Substitutions in a nanobody designed against a DUF503 domain-containing protein

An arginine stands out on the strands of our target, a DUF503 domain-containing protein: it is a positive charge on a surface otherwise rich in glutamates and modest uncharged side chains. The binder facing it is a nanobody of 120 residues.

The target sequence is: MNVGVCKLTLRLPENQNLKGKRRVVKSLCERIRIKFNVAIAEVGNNDKWQVATLGITCVSNSNRQVEQALDQVISYIEVSRMDVEMVECEVEAISGF

The starting nanobody is: QGQLVESGGGLVQPGGSLRLSCADAGDRFSRHAMAWYRQAPGKERELVARIGPVGKTKYADFVKGRFTISRDNAKSTLYLQMNSLKPEDTAMYYCARGTFSRSGDELAYWGQGTRVTVSA

Backbone model:
């Protein structure tokens, strides 16, 4: 069993309050869950207005497949949303389960 | 230690071109968004261009297609190709790497800059 793990740090430069951030993050996470076979959640900076840290995971029988799936999600996020800027991304495939 | 070293600045005539480079001695260049900023004397530092970890670019309005930001992750190097230079482009140009602390505070790591002078 292979597990793909991704941590994204997103900046929300035009966001003006915590409620607005939660709406953007919720909308993004819901769309990702619909389009991709991954789990996604906000995992850090939950109380900050202009930064969100997302955790994304998936499973497959191949490290290549988990990395490709995560790369597709990362590219979708960076291309599809004008209201977020990706500041940092980290991807790792973990095997041996 | 994640030092950013800019190069490629100089004196150029209006309409000329320069290519700025920024070498990142740190070990995770490909994971970070990178940017070019500039500061003219007596003015505030302003964004010129930004490139995300997967290559999405953003340009300040004053660039108007004259500059191109790019990155080479294999060489850990950020570039700014500047064409059709104008006297108002005269400034110190800085390379920047954005990150966040464990407490969620935005941090920017800056180079020392490279000077661009466009003589009229």
């Amino acid at each position: 069993m292979n597990v793909g793990v991704c941590k994204l740090t997103l900046r929300l430069p035009e966001n003006q309050n915590l409620k607005g951030k939660r709406r953007v993050v919720k909308s993004l996470c819901e769309r990702i869950r619909i389009k991709f076979n991954v789990a996604i959640a906000e995992v850090g900076n939950n109380d900050k207005w202009q930064v969100a840290t997302l955790g994304i995971t998936c499973v497959s029988n191949s490290n290549r497949q988990v990395e490709q799936a995560l790369d597709q999600v990362i590219s979708y996020i960076e291309v599809s949303r004008m209201d977020v800027e990706m500041v940092e991304c980290e991807v790792e495939a973990i095997s041996g389960f | 230690q994640g030092q950013l070293v800019e190069s490629g600045g100089g004196l150029v005539q209006p309409g000329g071109s320069l290519r700025l480079s920024c070498a990142d001695a740190g070990d995770r260049f490909s994971r970070h968004a990178m940017a070019w900023y500039r500061q003219a004397p007596g003015k505030e530092r302003e964004l010129v261009a930004r490139i995300g970890p997967v290559g999405k670019t953003k340009y300040a309005d004053f660039v108007k297609g004259r500059f191109t930001i790019s990155r080479d992750n294999a060489k850990s190097t950020l570039y700014l190709q500047m064409n059709s230079l104008k006297p108002e482009d005269t400034a110190m140009y800085y390379c920047a790497r954005g990150t966040f602390s464990r407490s969620g505070d935005e941090l920017a790591y800056w180079g020392q800059g490279t000077r661009v002078t466009v003589s009229a």

Every structure and binding outcome here is a computational prediction, not a measurement. Residues are numbered sequentially along each chain, without an antibody numbering scheme.

In the starting model, the binder's CDR1 loop forms backbone hydrogen bonds with the target strand carrying V87 and C89. CDR2 reaches target E85 and the helix bearing E78, while CDR3 covers target T9, V51 and that arginine, R11. Each mutant is made from, and compared with, the best binder so far, which I call the incumbent.

We begin with P53->K, at a CDR2 proline that rests against target M86 and C89. The way I see it, this is a large loss for predicted binding. The mutant cannot be placed reliably on the target, plausibly because a long, charged lysine suits those nonpolar, sulfur-bearing neighbours poorly.

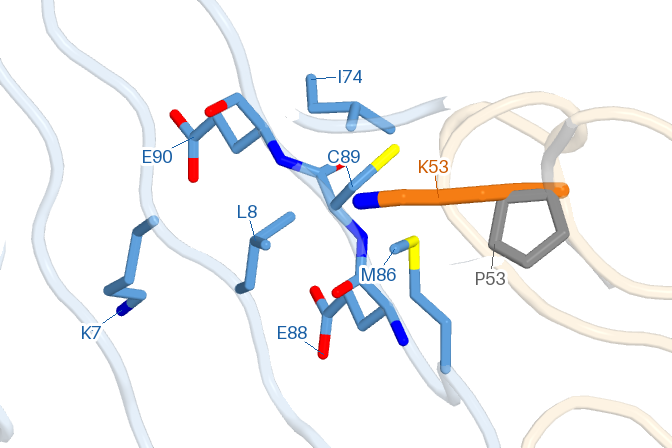
P53->K is laid onto the earlier pose near target I74, M86 and C89, with the old side chain gray, the new one orange and target residues blue. In every panel, a dashed line is a polar contact in that particular model; only those that persist from model to model count as bonds in the text.

K56->H replaces a CDR2 lysine that lies along target E78 and hydrogen-bonds to the backbone of R81. On a quick pass, it seems to hurt predicted binding. Histidine keeps the E78 contact but drops the hydrogen bond, perhaps because it lacks lysine's reach.

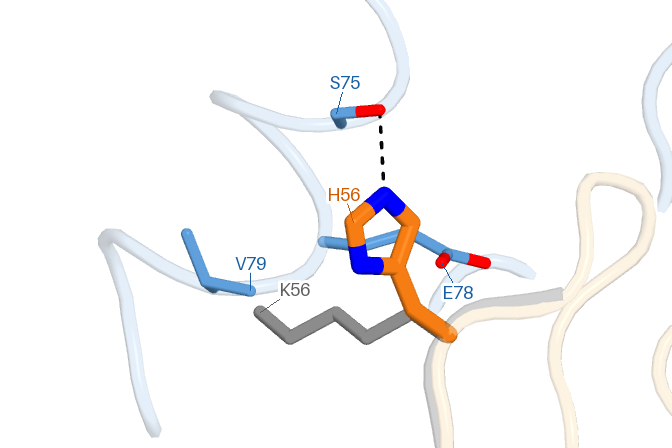
K56->H is shown near target S75, E78 and V79, with the old binder laid onto the new pose.

The binder is next changed by G55->R, at a CDR2 glycine that only grazes target E78. What follows for modelled binding is impairment. The arginine finds no lasting partner, although binder P53 gains contact with target E88. Glycine permits backbone angles that other residues resist, and this loop may need them.

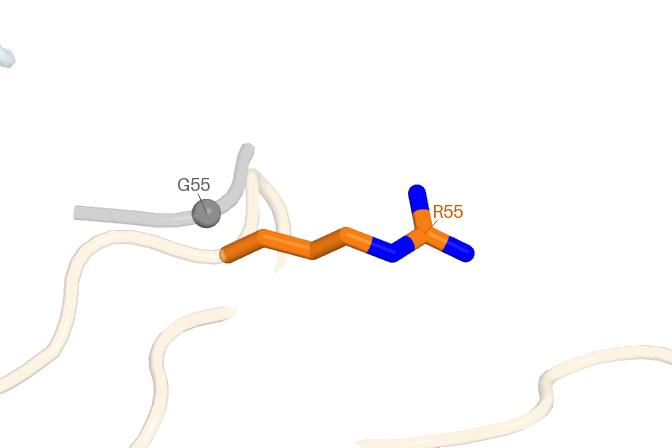
G55->R is shown with no target residue close enough to draw.

R31->F alters a CDR1 arginine that forms salt bridges with target E88 and E90 and a backbone hydrogen bond with C89. I'd call it a predicted loser for binding the target. Phenylalanine keeps the backbone bond and leans on target C89, E90 and V91, but the salt bridges vanish, as does the one from binder E106 to target R11. The added packing apparently cannot repay the lost charge pairing.

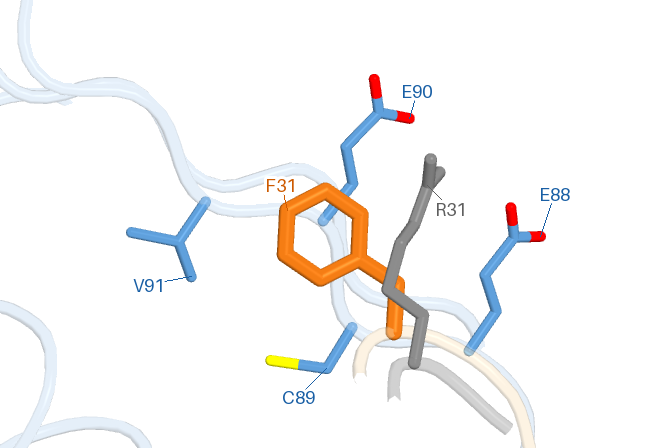
R31->F is shown beside target E88, C89, E90 and V91.

R28->K and A33->V come together in CDR1. R28 merely brushes target E90, whereas A33 sits against target V87 and bonds to it backbone to backbone. Relative to the incumbent, this mutant is predicted to bind far worse. No dependable complex emerges, and this pair alone cannot tell us which substitution is responsible.

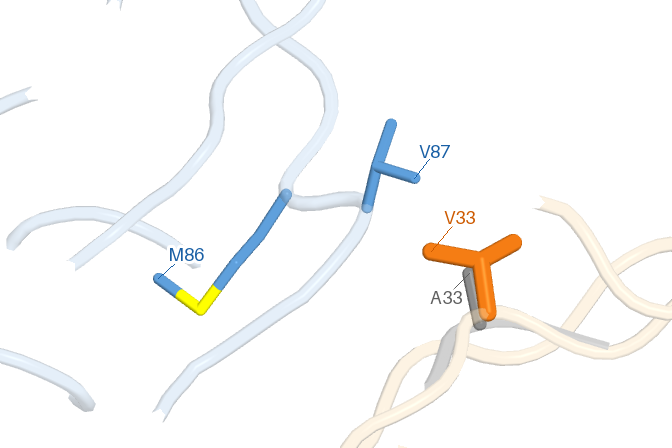
A33->V is laid onto the earlier pose beside target M86 and V87.

V54->F enlarges a CDR2 valine that touches target E78 and hydrogen-bonds to it through the binder's backbone. As I read the prediction, this is a loss for binding. The mutant's placement is uncertain, so I can only suggest that a rigid ring is awkward to fit beside the helix.

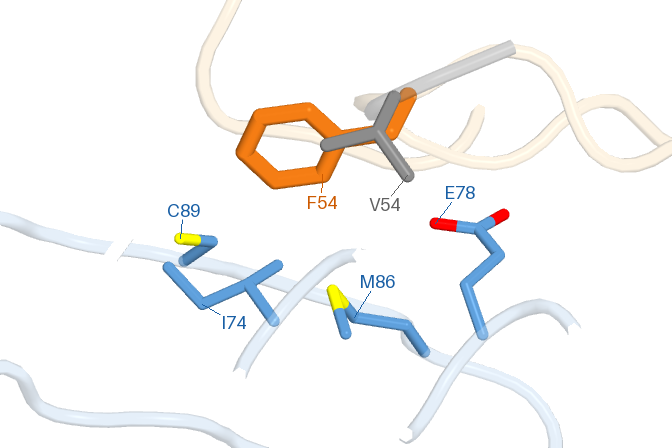
V54->F is shown near target I74, E78, M86 and C89.

T99->H changes a CDR3 threonine in faint contact with target V87 and E88. At a glance, it seems to hurt computed binding. The model settles on no trustworthy arrangement; there may be too little room for a ring so near the strand.

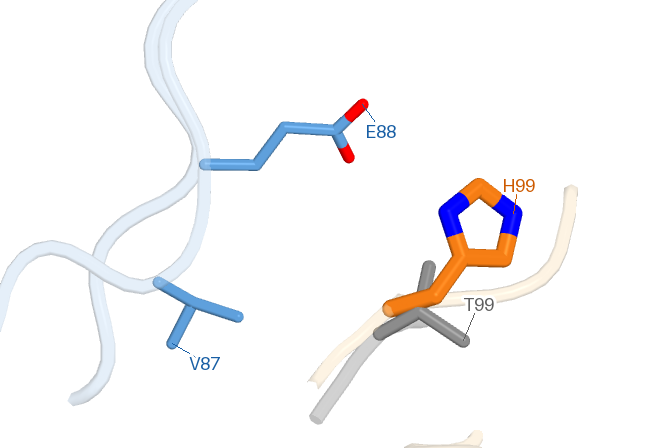
T99->H is shown beside target V87 and E88.

The binder is now changed by V54->Q, again at the valine against target E78. What follows for predicted binding is no net effect, so valine stays. Glutamine retains the E78 contacts, reaches target I74 and hydrogen-bonds to S75. A flexible chain seems to fit where a ring does not, but the cost of ordering it and stripping its water may cancel the gain.

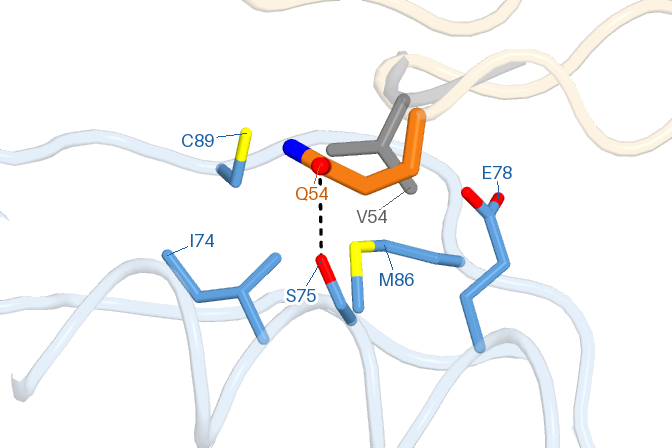
V54->Q is shown near target I74, S75 and E78.

P53->E is paired with F100->L. The proline meets target M86 and C89, and the CDR3 phenylalanine covers target T9, V51 and V87. I'd call the pair a heavy loser for modelled binding. There is no reliable structure to inspect. Charge at position 53 is a suspect, as with lysine, but the leucine's share cannot be separated.

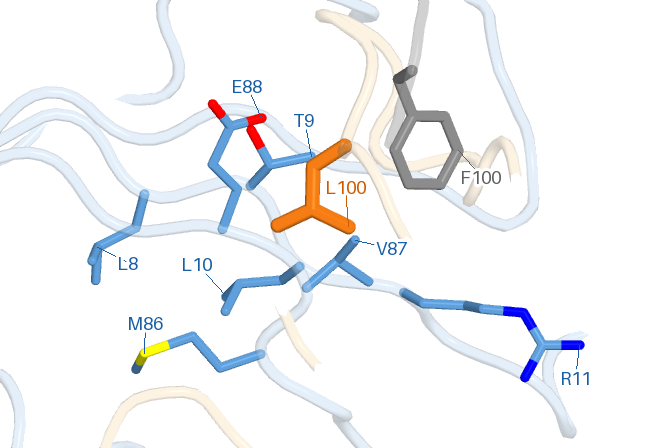
F100->L is laid onto the earlier pose near target T9, R11 and V87.

A33->V now appears alone, at the alanine held against target V87. Relative to the incumbent, it is expected to bind far worse. Again no convincing complex forms, so this substitution suffices for a large loss without R28->K. A branched side chain probably pushes apart backbones that must lie close to hydrogen-bond.

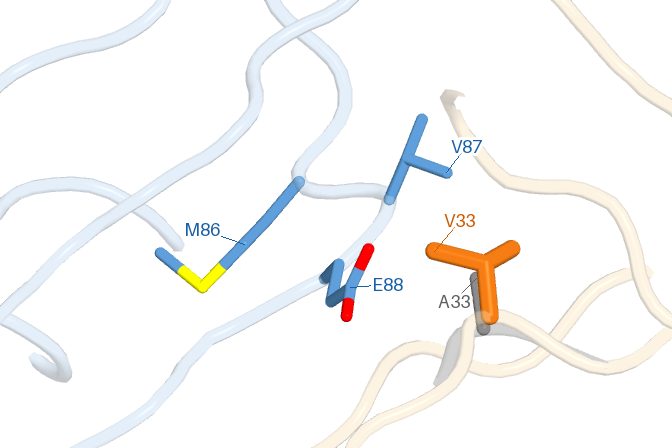
A33->V is laid onto the earlier pose beside target M86, V87 and E88.

G98->E puts an acid at a CDR3 glycine that scarcely reaches target V87. The way I see it, this is a gain for predicted binding, and the mutant becomes the incumbent. E98 forms a salt bridge with target R11, and binder E106 now also rests against that arginine. Matching its charge is the likely benefit.

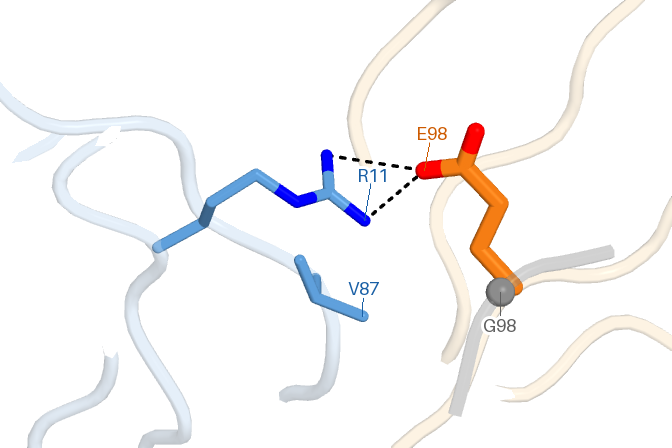
G98->E is shown with target R11 and V87.

R50->E reverses the charge of a CDR2 arginine that pairs with target E85 but also lies near the positive R11. On a quick pass, it seems to hurt predicted binding badly. The binder has no well-defined placement, and repulsion between the new glutamate and target E85 is a reasonable explanation.

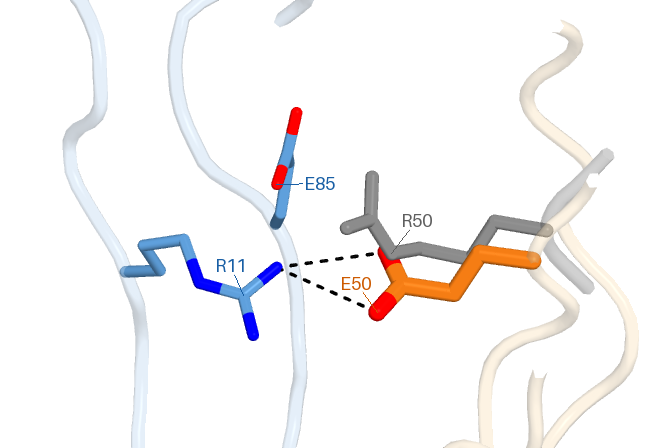
R50->E is shown with target R11 and E85.

The binder is changed by V54->G and E98->I together, removing the valine against target E78 and the glutamate paired with target R11. What follows for computed binding is severe impairment. No credible interface is left to read. Lost packing, a looser loop or the missing salt bridge could each contribute.

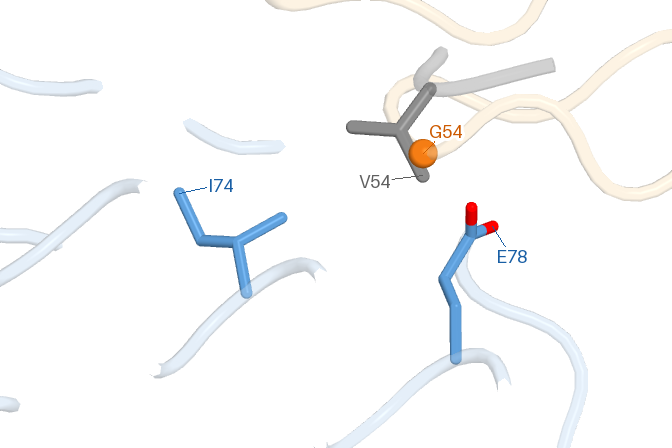
V54->G is shown near target I74 and E78.

R50->Q neutralizes the arginine that pairs with target E85 close to R11. I'd call it neutral for predicted binding, and the incumbent keeps arginine. Glutamine makes only glancing contact with either target residue. Giving up an attraction and a repulsion together may roughly balance out.

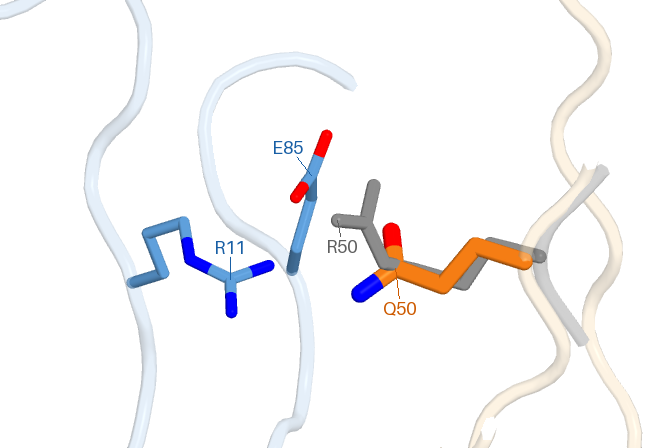
R50->Q is shown with target R11 and E85.

F100->V and E106->Y both alter CDR3. F100 currently covers target T9, R11, V51 and V87, while E106 lies against R11 in a salt bridge. Relative to the incumbent, the pair probably binds better, going by the prediction, and both are carried forward. V100 touches target T9 and V51, Y106 covers R11 and V87, and binder P53 gains contact with target E88.

The charges shift too: binder E98 loses its bridge to target R11 and sits near the like-charged E85, while binder R50 no longer crowds R11. Tyrosine may take over surface that the smaller valine vacates, but neither substitution can be credited alone.

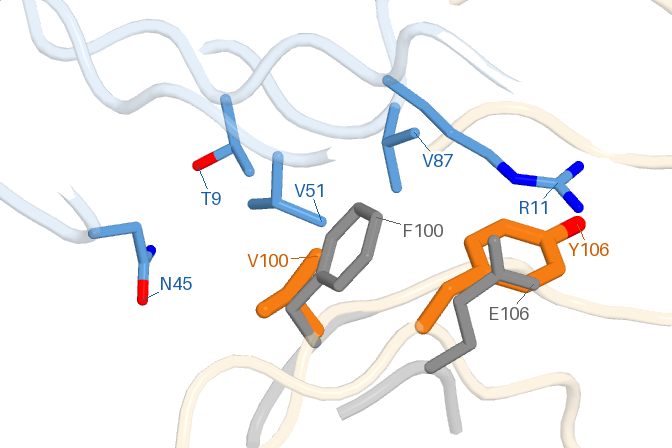
F100->V and E106->Y are shown with target T9, R11, N45, V51 and V87.

P53->I replaces the proline now nestled against target M86, E88 and C89. To my eye, this is a gain for modelled binding, and it joins the incumbent. Isoleucine keeps those contacts and adds a backbone hydrogen bond to target E78. Binder V54 also reaches target S75, and binder E98 is no longer close to target E85. Unlike proline, isoleucine has a backbone NH to donate, and unlike lysine or glutamate it is nonpolar; that combination probably explains the result.

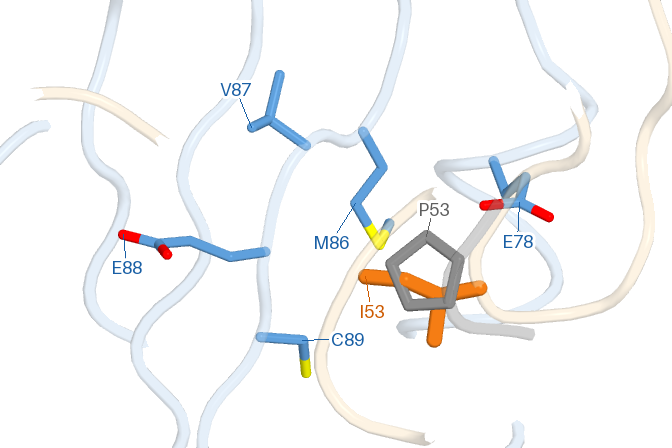
P53->I is shown near target E78, M86, E88 and C89.

R50->Y revisits the arginine, which now lies against target E85, forms a salt bridge with it and hydrogen-bonds to the backbone of M86. At first look, it seems to hurt predicted binding greatly. Tyrosine still touches E85 but makes neither polar interaction, and binder E98 is again near that acid. Since glutamine is tolerated in an earlier incumbent, ring bulk or the changed surroundings may matter alongside the lost charge.

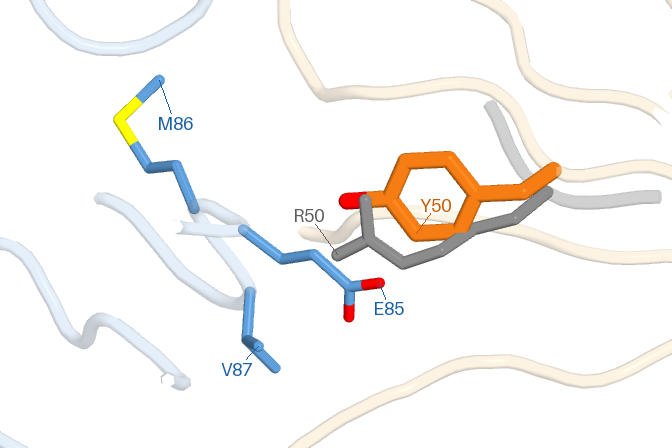
R50->Y is shown beside target E85, M86 and V87.

The binder is changed by H32->S and T99->S, where the CDR1 histidine rests on target E88 and the CDR3 threonine now hydrogen-bonds to it. What follows for expected binding is no net effect, and neither is kept. S32 only skims target V87 and E88, while S99 preserves the hydrogen bond. A small hydroxyl side chain may be all that position 99 needs.

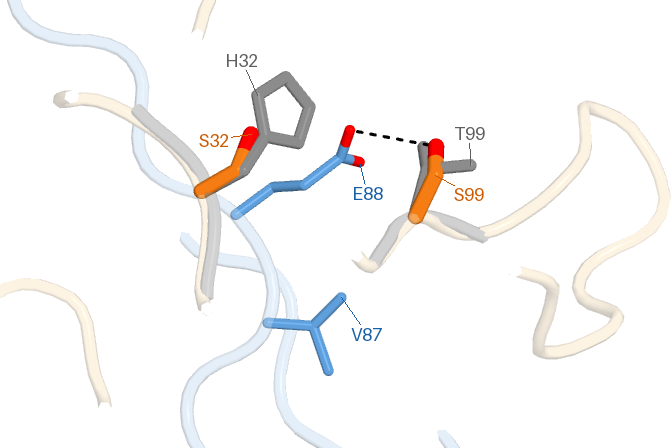
H32->S and T99->S are shown with target V87 and E88.

A108->L enlarges a CDR3 alanine that has no persistent contact with the target. I'd call it a predicted winner for binding, and it is kept. Leucine has no lasting target contact either, but the backbone of binder V100 gains a hydrogen bond to target E88, while binder E98 again approaches the like-charged target E85. Direct contacts do not explain the gain; an effect on loop shape is possible.

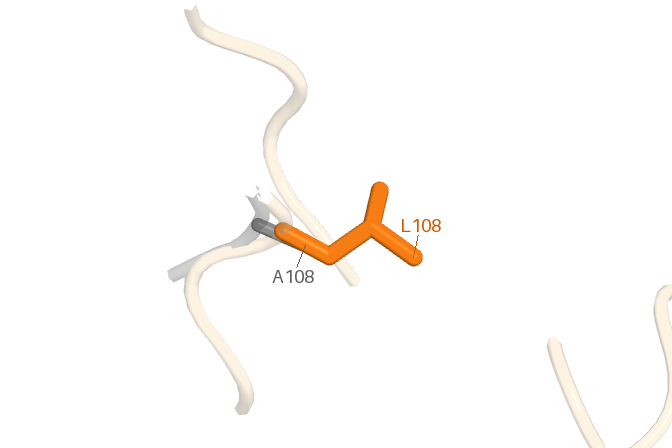
A108->L is shown with no target residue close enough to draw.

The best design overall carries P53->I, G98->E, F100->V, E106->Y and A108->L. It is predicted to bind far better than the starting nanobody, with a confidently modelled interface.

Its sequence is: QGQLVESGGGLVQPGGSLRLSCADAGDRFSRHAMAWYRQAPGKERELVARIGIVGKTKYADFVKGRFTISRDNAKSTLYLQMNSLKPEDTAMYYCARETVSRSGDYLLYWGQGTRVTVSA

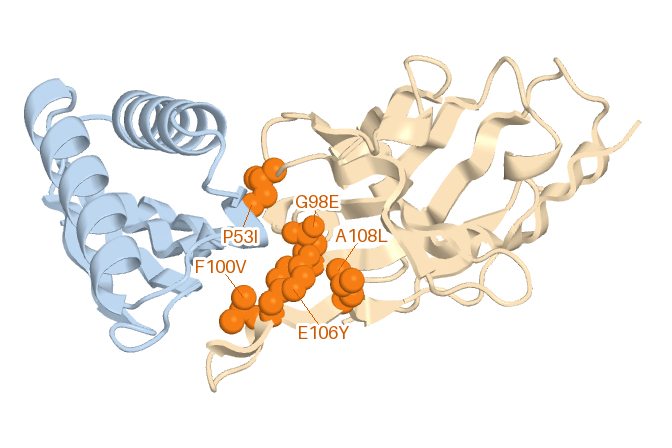
The whole final complex is shown with the target pale blue, the binder pale orange and the side chains that differ from the start as orange spheres.

The predictions favor a binder whose backbone pairs closely with target C89 and V87 through positions 31 and 33. Alanine is preferred at 33, and arginine over phenylalanine at 31, although its salt bridges are absent from the final model. In CDR2 they favor nonpolar isoleucine at 53, glycine at 55 and lysine at 56, with valine or glutamine at 54, so that this stretch of backbone can bond to target E78. Binder R50 and K58 supply positive charge opposite target E85.

In CDR3 the predictions favor a small hydroxyl at 99 for target E88, valine at 100 together with tyrosine at 106 to cover target T9, R11, V51 and V87, and leucine at 108. Glutamate at 98 helps when introduced, but its salt bridge does not survive, so its final value is uncertain. They disfavor charge at 53, extra bulk at 33 or 55, an acid at 50, and the rings tried at 31, 50, 54, 56 and 99.